# Tuning a nanobody against EngB

Our target was the probable GTP-binding protein EngB from Gemmatimonadota.

Target sequence: MKIKSVEFAGAIGQPGQAPPESAIGMPLVAFSGRSNVGKSSLINRLLGRTRTAIARVSQQPGKTQEINFYRVRSDLGDFFLVDLPGYGFAKAPEPARRKWEAVIHAFLSTSKDLRGVVQLVDLRTGPTPDDLRSVDYLGELGLPVLFALTKSDKLTAMKRQAAFAAAVRDLQIEADQAIAFSSLKGDGRDELLDTLAALLFPAAGEGEDGAAPATGSDAHEEPAEASGSRHVED

Starting nanobody, numbered sequentially along the chain: QVQLVESGGGLVQAGGSLRLSCAASGFTGSAIYMAWYRQAPGKEREWVAAINLINGSPKYADSVKGRFTISRDNAKNTVYLQMNSLKPEDTAVYYCYVFRRRNYWGQGTQVTVSA

Structure prediction before any mutation:
């Protein structure tokens, strides 16, 4: 899937608030993760916005966060990327945490157009108890969940392979349900875009072309130094 | 290699019941999103029901709520669709679906509901 353009389309900040009108009837994919997992950096890298960031860098603890909607135009069609508030702030006041949970729950439980969720997990640490709780909750909603294992560039190749296997085991998933991702290097970008295409546009790439799998080999011409994204995630 | 084989389709009178099965091979049953889709003649393929096997509750399209039940037998790596109170508008080819970074489809099983 090739990204043509991205624009901010609005936000939800209150429980039961309607999504932006332009998102109604459109395919949605949500991004979930613990605060400081690198979600904004991943979104910016995924959408080709490493120099002109579209997703906001992390906010100060205890501030109200919003569900942010981005309209994405691609060669396969338009969709909305939904950036959920990060969870697991140890210093967040309980009333603010309860409000965040209510806003997220109201959106996720009532959305008719949500195709699935990308759950981010820090590859270096593996899933936290909060990550496992998020995964259990998403499973209860009956949504497809894809795992992005972030910060893969922070490990040596041997440690990365071992950490990947441990994360897959601890999440109780299969290896083909997780993608190791580096916002700094762009590793996993083309794989994640291909997977999102399958999730968002199931008729576009599978029934007609059954013999030709999506490949990342020619799409990943790794400019060796896609370096700036690392500095943006903070 | 993932393979999905549907069975249990057939001809049934309105108000009747059928149980569809989808036998899955080439992967473990853990952490799998499985769904049923259907396609009536001249219509787009539509989502019917789904189950996520990570503590997931089943989810249903509004048109089948209260009539259809999705379930799984972990020992057999098989997903079922129990279809009760069938109506002529339920007539379609029913497809088993798995999402695991790629879409996997079964060949489909025909369900025909006569008036």

Every structure and outcome here was computed, not measured.

## 1. Y33W and R101T

We began with the binder's Y33, which rested against target L143 and P144, and its R101, which formed a salt bridge with target E191. Together, Y33W and R101T greatly weakened predicted binding, so the starting design remained our best so far, the incumbent. This candidate could not be placed reliably, leaving no contacts to explain why.

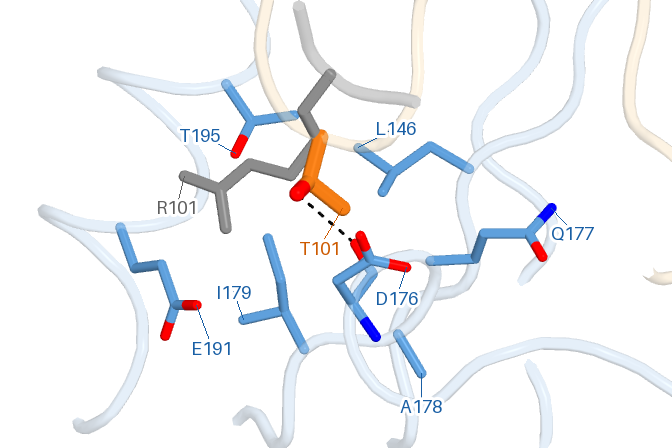
R101T near target D176 and E191, with the old side chain gray, the new one orange and target residues blue. Only one of the repeated predictions is pictured each time, with dashes for its possible hydrogen bonds; a bond that most other predictions lack is treated as absent in the text.

## 2. A31L, N55H and F99W

Binder A31 touched target I173 and Q177, N55 grazed D136, and F99 lay against P144, A198 and L199. For predicted binding, the trio was beneficial and became the incumbent.

W99 added target L146 and a hydrogen bond to T195's backbone, H55 hydrogen-bonded to D136, and L31 lost contact. Tryptophan's larger ring and NH donor plausibly suited this hydrophobic patch, though no substitution was isolated.

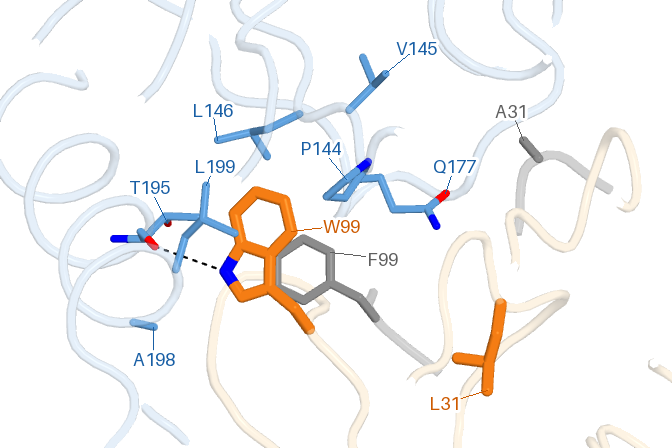
F99W and A31L with target P144, L146, Q177 and T195.

## 3. G29V and H55S

Binder G29 brushed target E174, while H55 bonded to D136. In silico, the pair lowered affinity sharply and was discarded. V29 found no lasting partner, and S55 lost D136, perhaps because serine was too short.

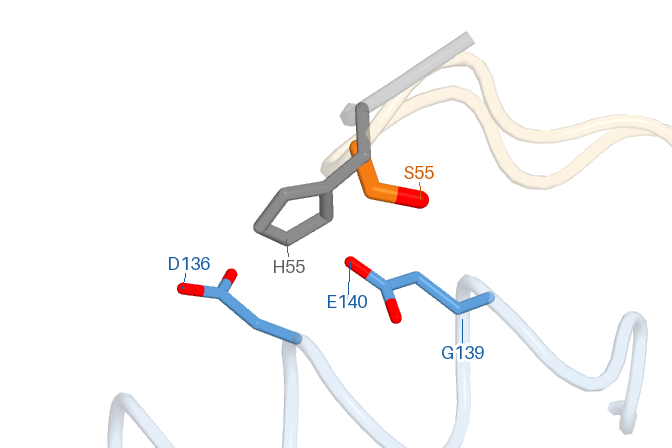
H55S near target D136, G139 and E140, with the old binder overlaid on the new pose.

## 4. Y97R and Y104L

What about two peripheral tyrosines in the binder's CDR3 loop? Y97 skimmed target A198 and L199, and Y104 skimmed G210. Under these substitutions, the modelled interface became much weaker, and the incumbent stayed.

R97 bonded to target A198's backbone, but the binder shifted and its D62 lost a salt bridge to K112. That rearrangement may have outweighed the gain.

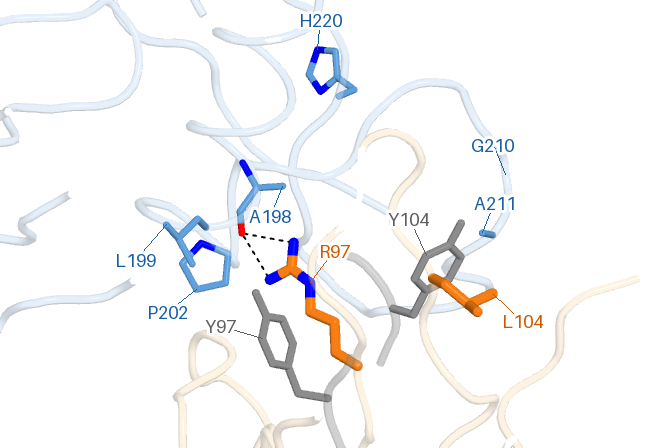
Y97R and Y104L with target A198, L199 and G210.

## 5. I32N and Y104R

Binder I32, in CDR1, leaned on target Q177, and Y104 still hardly reached G210. All told, this candidate was predicted to bind more strongly, and we carried both substitutions forward.

R104 met target A198 and formed a salt bridge with E206. N32 only grazed Q177, while binder residues 27 to 29 settled against E174. Either the charge pairing or the repositioned loop could have helped.

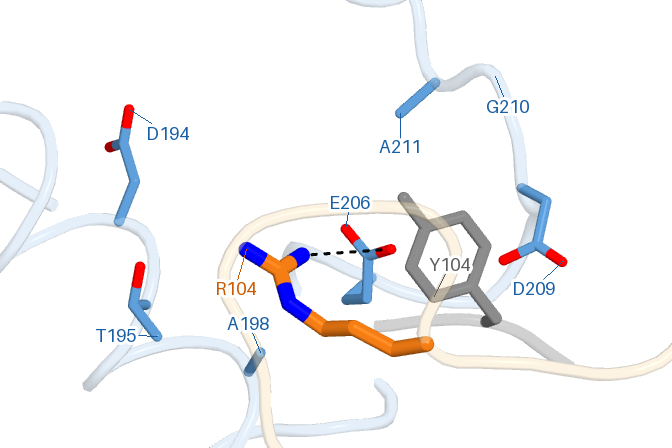
Y104R among target D194, A198 and E206.

## 6. R100F and R104F

Binder R100 lay against target D176, and R104 paired with E206. With phenylalanine at both positions, the binder was expected to hold far less tightly, so the arginines stayed. F100 touched target D176 and Q177, but F104 disengaged. Neutral rings probably suited these acidic surroundings poorly.

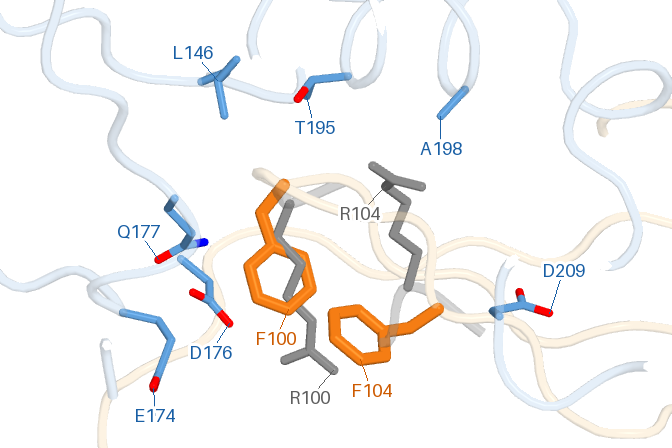
R100F and R104F with target D176, Q177 and A198.

## 7. H55V, R102L and N103R

Binder H55 hydrogen-bonded to target D136, whereas R102 and N103 merely brushed D176 and D209. These substitutions greatly weakened predicted binding and were dropped. V55 retained only target E140, and neither L102 nor R103 held a contact. Valine's inability to form side-chain hydrogen bonds may have contributed.

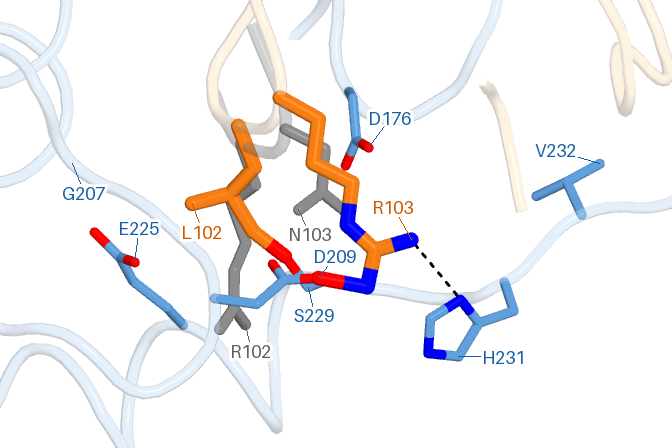
R102L and N103R with target D176 and D209.

## 8. T28S and W99F

Binder T28 held target E174 through both backbone and side chain, and W99 nestled among V117, P144, L146 and L196. As far as modelled binding went, the pair was detrimental, and the incumbent stood.

S28 kept only its backbone bond. F99 lost target G116, V117, L196 and the hydrogen bond to T195, suggesting that the smaller ring filled the site less well.

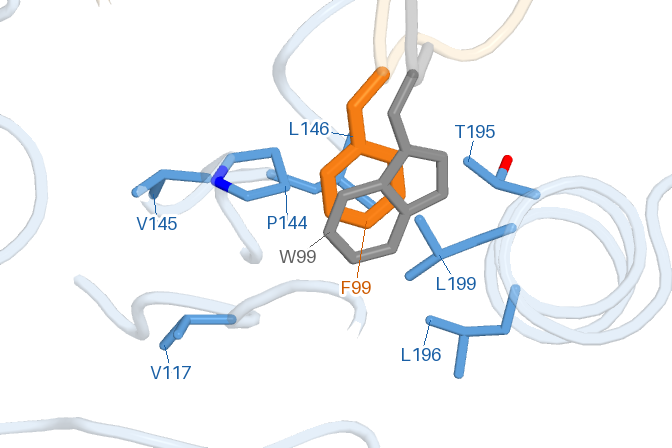
W99F among target V117, P144, L146 and T195.

## 9. G29L and R104N

Binder G29 bonded through its backbone to target E174, while R104 engaged A198 and E206. Computed affinity fell steeply, and neither substitution survived. The binder adopted a different pose, with both new residues disengaged. Crowding in CDR1, the lost charge, or both could have been responsible.

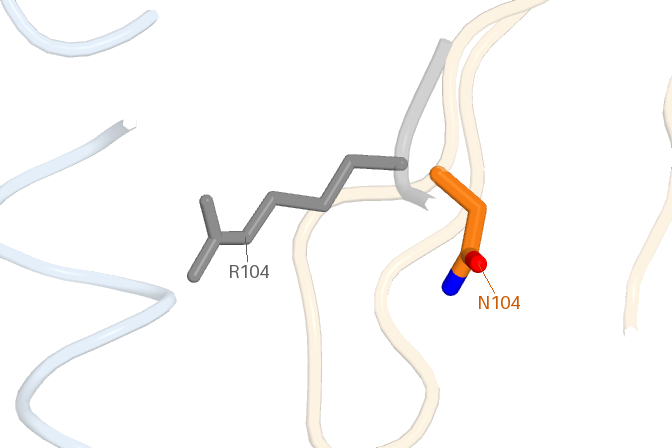
R104N, with the old binder overlaid on the new pose and no target residue near enough to draw.

## 10. G29H, H55R and R101W

Here all three binder loops were involved: G29 bonded to target E174, H55 to D136, and R101 formed salt bridges with D176 and E191. Under these substitutions, the predicted interface became far weaker, and we kept the incumbent. No dependable pose emerged, so contacts could not explain the result.

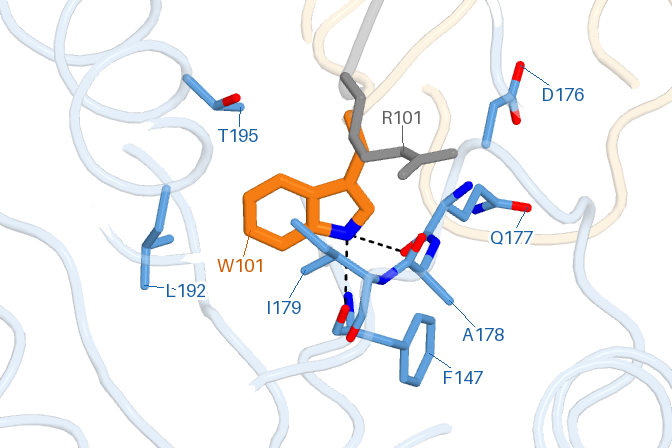
R101W near target D176, I179 and T195.

## 11. T28N and R101N

Binder T28 gripped target E174, and R101 bridged D176 and E191. Overall, this candidate was predicted to bind much more weakly and was set aside.

N28 kept only the backbone bond. N101 still touched both target acids and hydrogen-bonded to E191, but the salt bridges vanished, hinting that polarity could not replace charge.

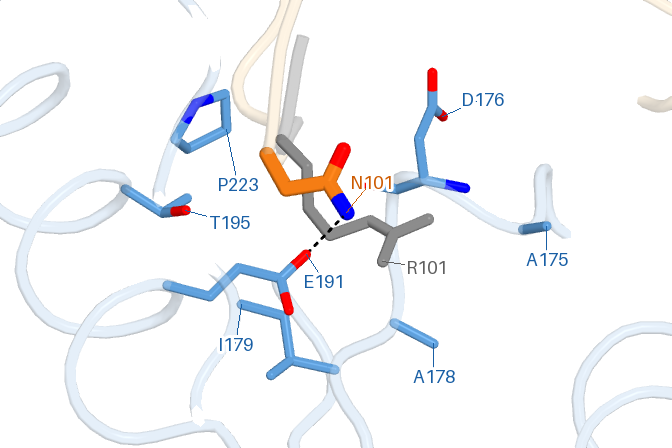
R101N with target D176, I179 and E191.

## 12. H55Y and R100H

Binder H55 bonded to both the side chain and backbone of target D136, and R100 rested on D176. With this pair, much looser binding was expected, and the incumbent remained.

Yet Y55 still bonded to D136's side chain, and H100 still touched D176. The bond to D136's backbone disappeared, as did one between binder S30 and target Q172, but these changes hardly explained so large a drop.

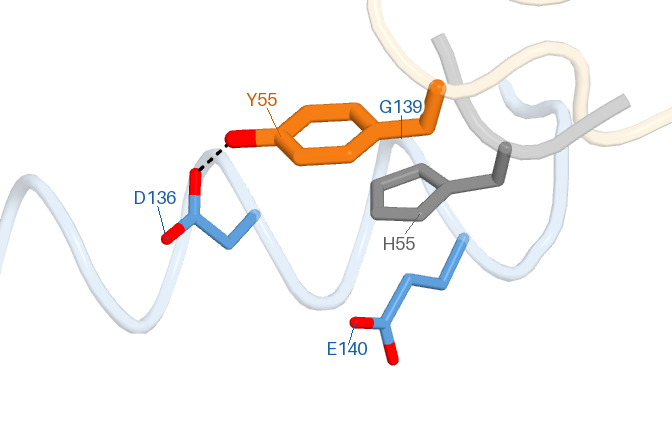
H55Y beside target D136, G139 and E140.

## 13. S57T and P58T

In the binder's CDR2, S57 bonded to target E140's backbone, and P58 had no regular partner. Two threonines here strengthened predicted binding and gave us a new incumbent.

T57 kept the bond and nestled against target E140 and G142, while binder K59 reached L141's backbone. T58 stayed uninvolved. The extra methyl at 57 may have improved the fit, or removing proline may have relaxed the loop.

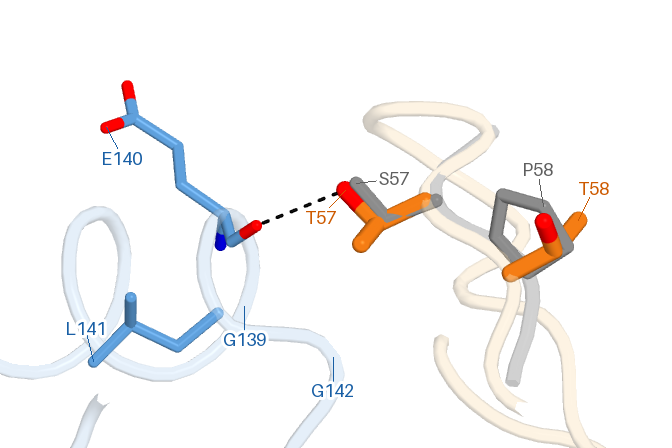
S57T and P58T beside target E140, L141 and G142.

## 14. L31I, H55G and W99F

Binder L31 grazed target E174 and Q177, H55 held D136, and W99 filled the patch around L146. For predicted binding, this combination was severely detrimental, and it was rejected.

In a different pose, I31 was disengaged, G55 merely brushed target G139, and F99 touched only T195, A198 and L199. Shrinking two anchors together probably unseated the binder.

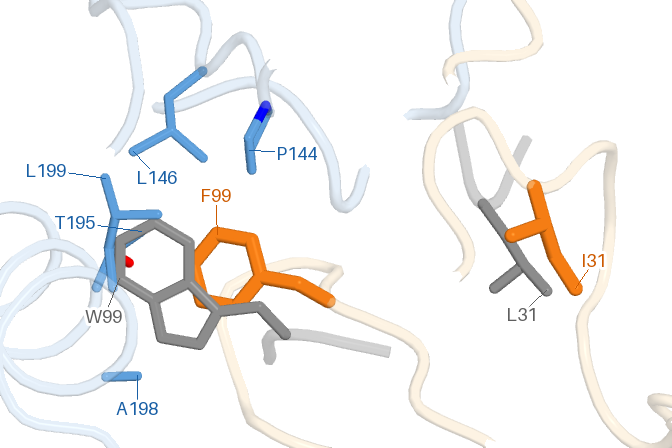
W99F and L31I with target T195, A198 and L199, the old binder overlaid on the new pose.

## What EngB asked of a binder

Candidate 13 was the overall best, predicted to bind far better than the start. It carried A31L, I32N, N55H, S57T, P58T, F99W and Y104R.

Final sequence: QVQLVESGGGLVQAGGSLRLSCAASGFTGSLNYMAWYRQAPGKEREWVAAINLIHGTTKYADSVKGRFTISRDNAKNTVYLQMNSLKPEDTAVYYCYVWRRRNRWGQGTQVTVSA

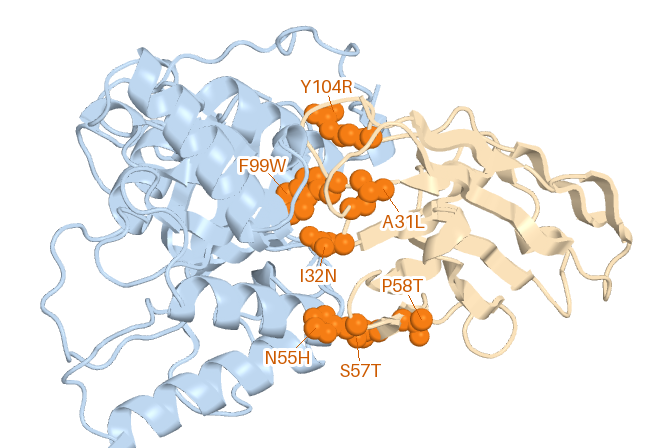
The final complex, with the target pale blue, the binder pale orange and substituted side chains as orange spheres.

So what should we take home? Substitutions always came in groups, so each preference remained an inference. In the binder's CDR3, the predictions favored tryptophan at 99 for the target's hydrophobic patch, and arginines at 100, 101 and 104, which ended up paired with target D176, E191 and D194, respectively. In CDR2, they favored histidine at 55, hydrogen-bonding to target D136, and threonines at 57 and 58. In CDR1, they favored T28 and a small G29, both offering backbone hydrogen bonds to target E174.

The predictions went against candidates that neutralized those arginines, shrank W99, replaced H55 or added bulk at 29.